Target, an FeS cluster biogenesis domain-containing protein from Halodesulfovibrio: MFTVTKDARKSLDAHFEDRELASIRIYLAPGGCSGPNLALAMDEPNDDDTVLPADPYTFCINKELLDKTGALTVDIRYEGFVIESANPLGGGGGCSGCGGGCSS

Starting binder, a 116-residue nanobody: QVQLQESGGGLVQAGGSLRLSCAASGNTDDILRMGWYRQAPGKEREFVAGIRLEDTYYADSVKGRFTISRDNAKNTVYLQMNSLKPEDTAVYYCAALLYFEPDNYWGQGTQVTVSS

Predicted starting complex, target first:
């Protein structure tokens, strides 16, 4: 299951209002706060990816990574986009506990 | 990429007020959110206040005393600091996060010193 929250969509809508839509990659970034966490980048899907539609947006994620995460939710906090996974990844939810109050 | 220029720091007596400004230039249309962090000597940098679209965010330690706002062009953010206390003494950094980038861009910092 793949979900993009209303708040996250609002921020994406603001960004792409006057721009050509582009594919958005979900990837595992090296974490500083509590280990690696999921992040977003602009990137085109390749043969190793699964495409996750969230009309009008298109997300992609490496197939092996998706197997590890399970269901994904793209949300947003003041700190930026937060991608929550059904399955814990190392440090468990990355910087979700670091939003607003995280020192780094 | 963006460049951030802080201004408005200085020395003020306890109970006084200062207004910080942060002007952004460069790819300002790519900014997801802007905000203020501060770092006192011997302490870790901490979040102070932020703004994303029309939403504002504050650390508990500054709620009711500090107000963040943004100009009409959305390239400059302001931090109005009222009822200042000696514990507000720190270097204040402006930060911006761009869409689809994992790391903040930081200004050089502006010193705020609150004397008793």
């Amino acid at each position: 299951m793949f979900t993009v929250t209303k708040d996250a969509r609002k921020s994406l809508d603001a960004h792409f209002e006057d721009r050509e839509l582009a594919s958005i990659r979900i990837y595992l970034a090296p974490g500083g706060c509590s280990g690696p966490n999921l992040a977003l980048a602009m990137d085109e899907p390749n043969d190793d990816d699964t495409v996750l539609p969230a009309d009008p947006y298109t997300f992609c994620i490496n197939k092996e990574l998706l197997d590890k995460t399970g269901a994904l939710t793209v949300d947003i906090r003041y700190e930026g986009f937060v991608i929550e996974s059904a399955n814990p990844l190392g440090g468990g939810g990355g910087c979700s506990g670091c939003g607003g109050g995280c020192s780094s | 990429q963006v460049q951030l220029q802080e201004s408005g720091g200085g020395l003020v007596q306890a109970g006084g007020s200062l207004r910080l400004s942060c002007a952004a230039s460069g790819n300002t249309d790519d900014i997801l959110r802007m905000g203020w962090y501060r770092q006192a000597p011997g302490k870790e940098r901490e979040f102070v206040a932020g703004i994303r679209l029309e939403d504002t965010y504050y650390a508990d330690s500054v709620k009711g005393r500090f107000t963040i706002s943004r100009d009409n062009a959305k390239n400059t953010v302001y931090l109005q600091m009222n009822s200042l206390k000696p514990e507000d003494t720190a270097v204040y950094y402006c930060a911006a996060l761009l869409y689809f980038e994992p790391d903040n861009y930081w200004g050089q910092g502006t010193q705020v010193t609150v004397s008793s």

The site includes a target helix bearing K10, S11, L12, H15 and F16, nonpolar strand residues I24, L40, M42, I76 and F81, and loop residues R19, Y78 and E79. The nanobody meets it mainly through its three binding loops, CDR1, CDR2 and CDR3. Numbering is sequential along each chain, not by an antibody scheme, and mutations are always in the binder. All structures and effects on binding here are computed predictions, not laboratory measurements.

Binder D29 hydrogen-bonds through its backbone to target R19, L97 grazes target E79 and G80, and Y99 lies against target S11, H15 and F81, bonding to the S11 backbone. Following D29N/L97V/Y99F, how does predicted binding compare with the start?

Result: It is far worse, with no reliable placement on the target. Losing the tyrosine hydroxyl, and so its hydrogen bond, is a plausible cause, though the other mutations may contribute.

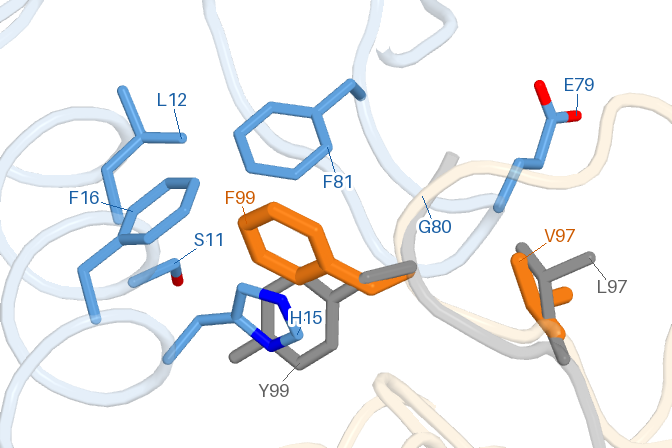
Y99F and L97V near target S11, H15, E79 and F81, with old side chains gray, new ones orange and target residues blue. The close-ups each come from a single predicted structure, whose polar contacts are dashed; some don't hold up in repeat predictions, and the text doesn't count them.

In CDR1, R33 rests on target Y78 and E79 and hydrogen-bonds to their backbone, while L97 in CDR3 hardly reaches that loop. True or false: R33L/L97F weakens predicted binding?

Result: True. Binder L33 still lies against both residues and F97 meets target E79, but the arginine's hydrogen bonds vanish, as does one from binder M34. Nonpolar contact apparently does not make up for them.

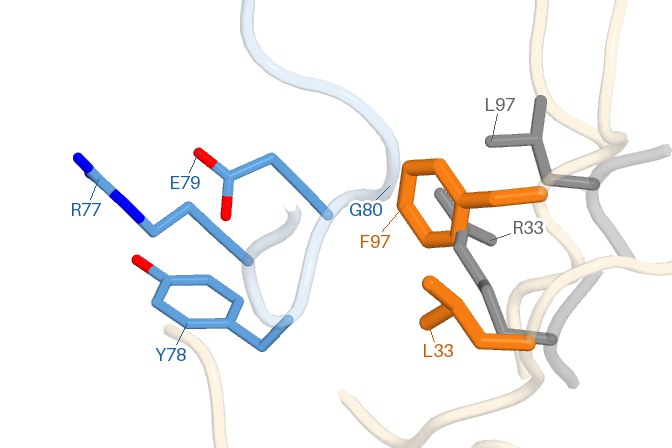
R33L and L97F beside target Y78 and E79.

Binder Y57 in CDR2 leans on target Y78, and F100 in CDR3 sits in a pocket of target L12, H15, F16, I24, L40 and M42. Would Y57R/F100W tighten or loosen the grip?

Result: Loosen it greatly, in the prediction, leaving no trustworthy pose. Tryptophan may be too large for the pocket, and arginine may be a poorer partner for target Y78.

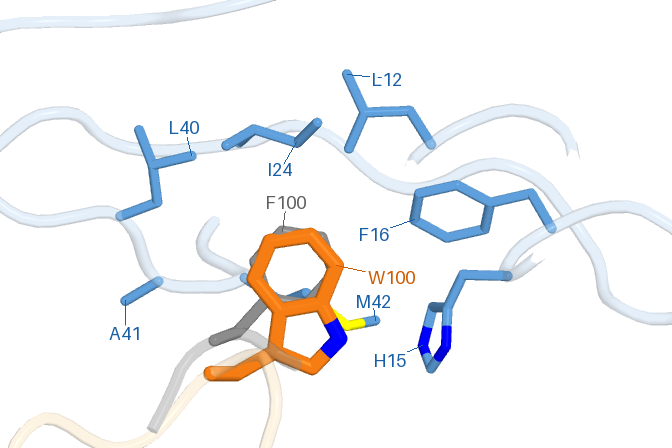
F100W among target L12, F16, I24, L40 and M42.

L32 in CDR1 touches target I76 and F81, and binder Y57 flanks target Y78. Gain, loss or no change from L32W/Y57G?

Result: A large predicted loss, without a dependable complex. Tryptophan could crowd a patch that accommodates leucine, while glycine removes an aromatic contact altogether.

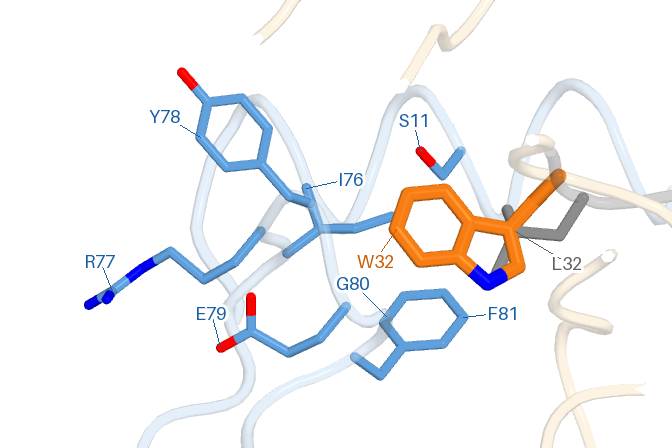
L32W near target I76 and F81.

M34 and G35, at the end of CDR1, both hydrogen-bond to target Y78 through their backbone. Tighter or looser binding after M34V/G35H?

Result: Much looser, as modelled, and no convincing pose emerges. Histidine may occupy space that glycine leaves for target Y78.

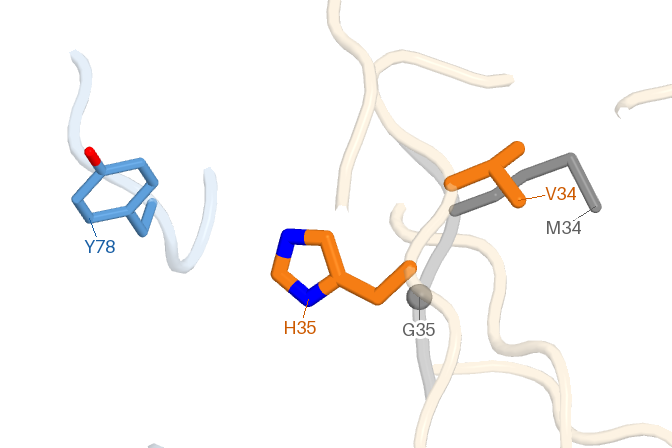
G35H and M34V beside target Y78.

Binder M34 has that backbone bond to target Y78, whereas P102 in CDR3 has no consistent contact. If M34R/P102E were made, would you call the binder stronger or weaker?

Result: Stronger, by prediction, and both mutations are carried forward. Binder R34 keeps the backbone bond, and E102 now rests against target A39. The added contact or a less constrained CDR3 may help, but neither mutation is tested alone.

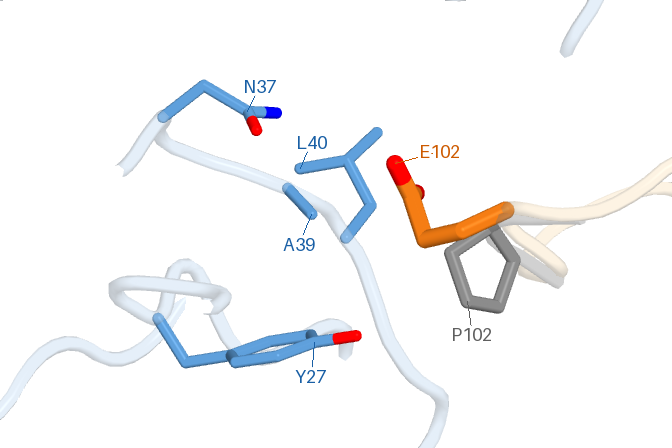
P102E near target Y27, N37 and A39.

Binder L97 skims target E79 and G80, and F100 fills the nonpolar pocket. Following L97F/F100Q, how does binding compare with the best design so far?

Result: It is predicted to be far worse, with no reliable pose. Polar glutamine probably cannot replace a ring buried among hydrophobic side chains.

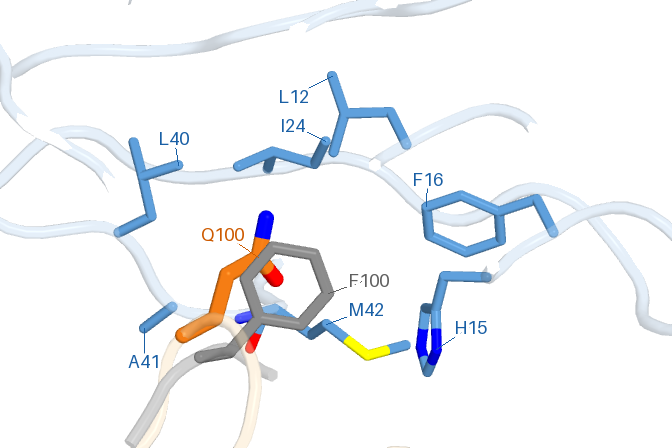
F100Q laid onto the earlier design's pose, among target L12, F16, L40 and M42.

Binder R33 hydrogen-bonds to the target backbone at Y78 and E79, and binder Y99 does so at target S11. True or false: R33I/Y99Q makes a weaker binder?

Result: True, much weaker in the model. Binder I33 still touches target Y78, and Q99 touches target H15 and F81, but those hydrogen bonds are gone, along with that of binder R34. Binder D55 also approaches the like-charged target D7. Lost bonds and repulsion could both contribute.

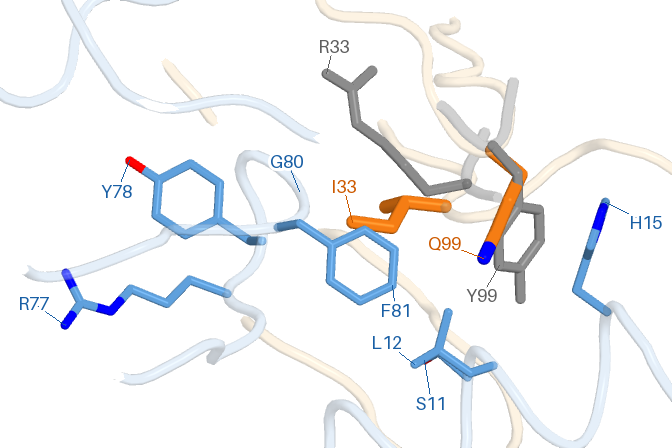
Y99Q and R33I with target S11, H15, Y78 and F81.

Binder L32 covers target I76 and F81, G35 now only brushes target Y78, and F100 occupies the pocket. Would L32I/G35N/F100M tighten or loosen the grip?

Result: Loosen it sharply, according to the prediction, with no credible placement. Isoleucine and methionine are still nonpolar, so their shapes may fit poorly, or position 35 may lack room for a side chain.

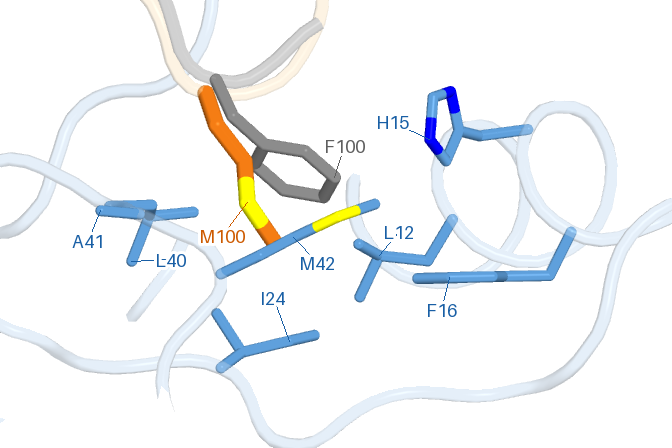
F100M among target L12, F16, I24 and M42.

Binder R33 holds target Y78 and E79, L53 in CDR2 lies on target K10, and E102 meets target A39. Gain, loss or no change from R33N/L53Q/E102P?

Result: A large computed loss. Binder N33 keeps a bond to the target Y78 backbone and Q53 stays on target K10, but P102 only grazes target Y27, and binder R52 loses its bond to target S11. Giving up the contact with target A39 may be part of the cost.

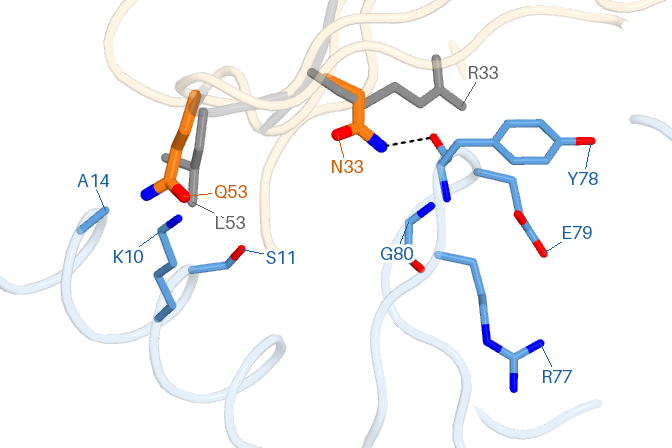
R33N and L53Q with target K10, Y78 and E79.

Binder R34 bonds through its backbone to target Y78, L53 touches target K10, and D103 in CDR3 just reaches target S104. Tighter or looser after R34G/L53F/D103S?

Result: Far looser, as predicted. Binder F53 settles on target S11 and A14, but G34 and S103 make no lasting contact. Binder R52 loses its bond to target S11, and E102 leaves target A39. A floppier CDR1 or a bulkier CDR2 may shift the whole fit.

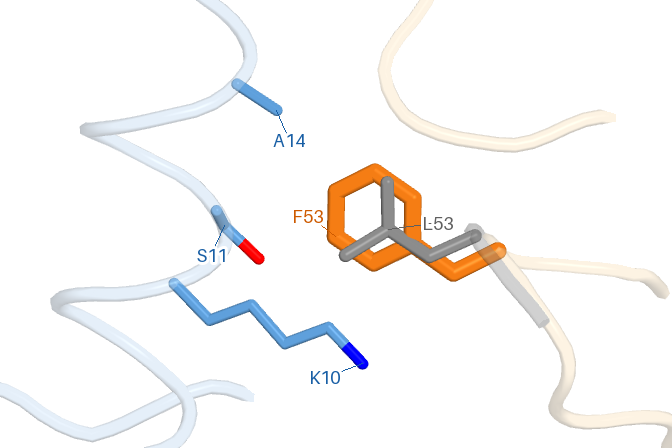
L53F beside target K10, S11 and A14.

D29 in CDR1 bonds to target R19 but sits near the like-charged target D18, and G50 in CDR2 scarcely meets target Y78. Would you call the D29N/G50P design stronger or weaker?

Result: Much weaker in the prediction, with no settled pose. Proline may distort the binder's strand. D29N also appears in the first design's heavy loss, so it cannot be cleared.

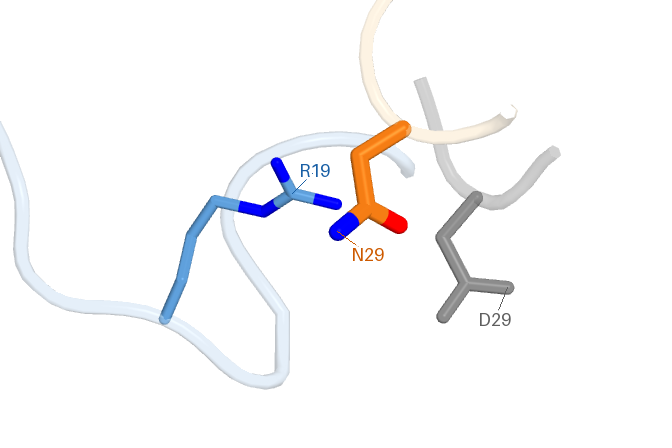
D29N laid onto the earlier design's pose, beside target R19.

Binder Y57 lies against target Y78, and D103 has only its glancing contact with target S104. Following Y57F/D103E, how does binding compare with the best design so far?

Result: It is predicted to be better, and both mutations stay. Binder F57 remains on target Y78, suggesting that the ring suffices, while E103 has no consistent contact. Binder G35 regains its backbone bond to target Y78, and R52 loses its bond to target S11. These contacts do not clearly explain the gain.

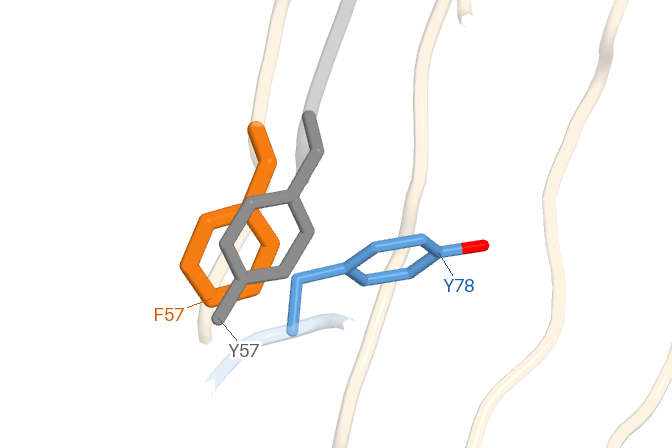
Y57F beside target Y78.

Binder R33 bonds to target Y78 and E79, G50 hardly touches target Y78, and E54 in CDR2 has no regular partner. True or false: R33N/G50V/E54D makes a weaker binder?

Result: False, predicted binding strengthens, and all three are kept. Binder V50 now presses on target Y78, N33 bonds to that residue's backbone, and D54 stays free. Binder R34 and G35 lose their backbone bonds, so the new nonpolar contact may outweigh them. R33N also appears in a much poorer design, so its own effect is unclear.

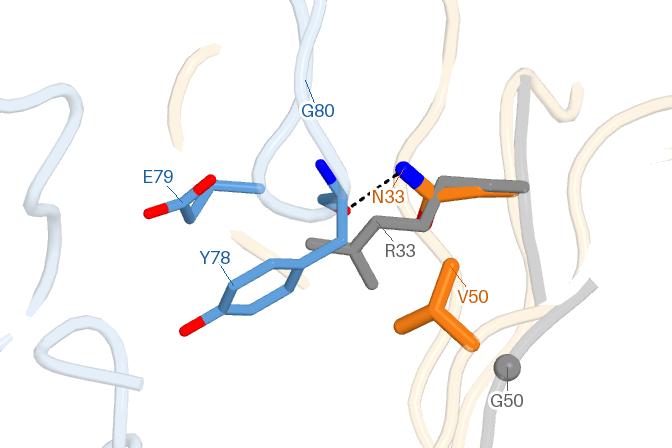
R33N and G50V with target Y78, E79 and G80.

D30 in CDR1 forms a salt bridge with target R19, while binder D55 brushes target K10 and L97 skims target E79 and G80. Would D30G/D55N/L97G tighten or loosen the grip?

Result: Loosen it severely, in the model, with no reliable complex. Glycine cannot form the salt bridge, and two new glycines may leave the loops too flexible.

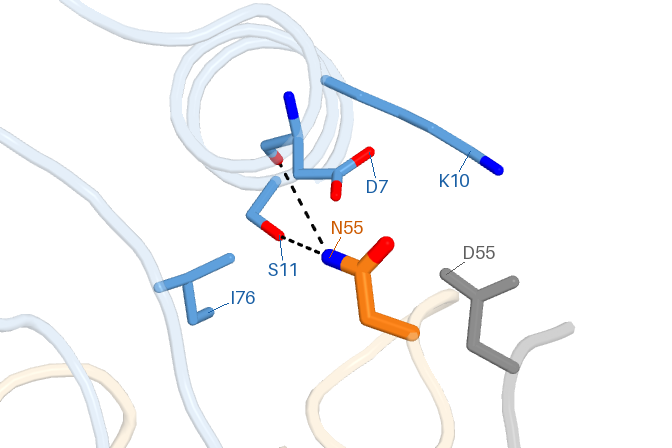
D55N near target D7, K10, S11 and I76.

Binder V50 and F57 both rest against target Y78. Gain, loss or no change from the reversion V50G/F57Y?

Result: A predicted loss. Binder Y57 stays on target Y78, N33 now lies against it, and R34 and G35 recover their bonds, but G50 barely reaches it and binder L53 leaves target A14. Nonpolar enclosure of target Y78 seems worth more than those bonds, though the two mutations are not separated.

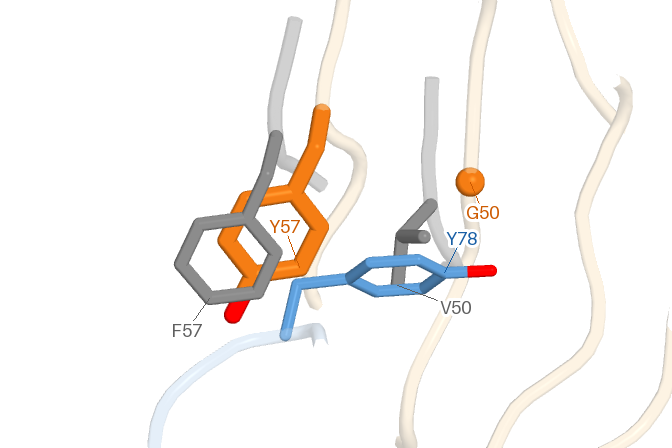
F57Y and V50G beside target Y78.

The best design overall carries R33N/M34R/G50V/E54D/Y57F/P102E/D103E. It is predicted to bind far better than the start, with a confidently modelled interface.

Final sequence: QVQLQESGGGLVQAGGSLRLSCAASGNTDDILNRGWYRQAPGKEREFVAVIRLDDTFYADSVKGRFTISRDNAKNTVYLQMNSLKPEDTAVYYCAALLYFEEENYWGQGTQVTVSS

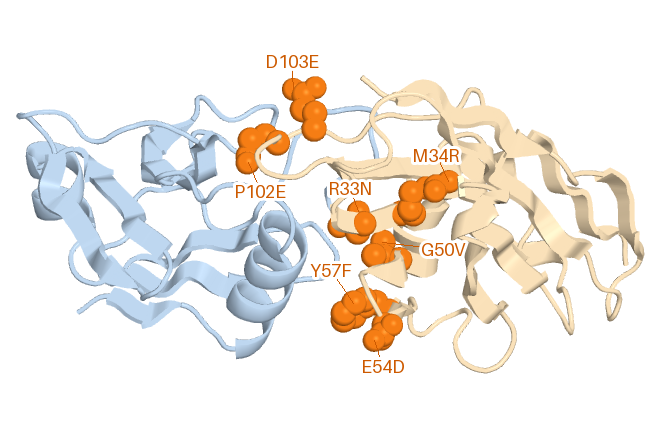
The final complex, with the target pale blue, the binder pale orange and side chains that differ from the start as orange spheres.

Against this target, the predictions favor binder F100 in the nonpolar pocket, Y99 bonding to the target S11 backbone, L32 on target I76 and F81, and an acidic D30 opposite target R19. They favor surrounding target Y78 with nonpolar side chains, here framework F47 with V50 and F57, while a hydrogen-bonding side chain at binder position 33 holds its backbone. Binder L53 on the helix and E102 on target A39 complete the interface.

The predictions disfavor designs that replace binder F100, Y99 or L32, make position 33 purely nonpolar, add a side chain at 35, or introduce glycine or proline at the positions tried. Because every design combines mutations, each of these preferences remains an inference.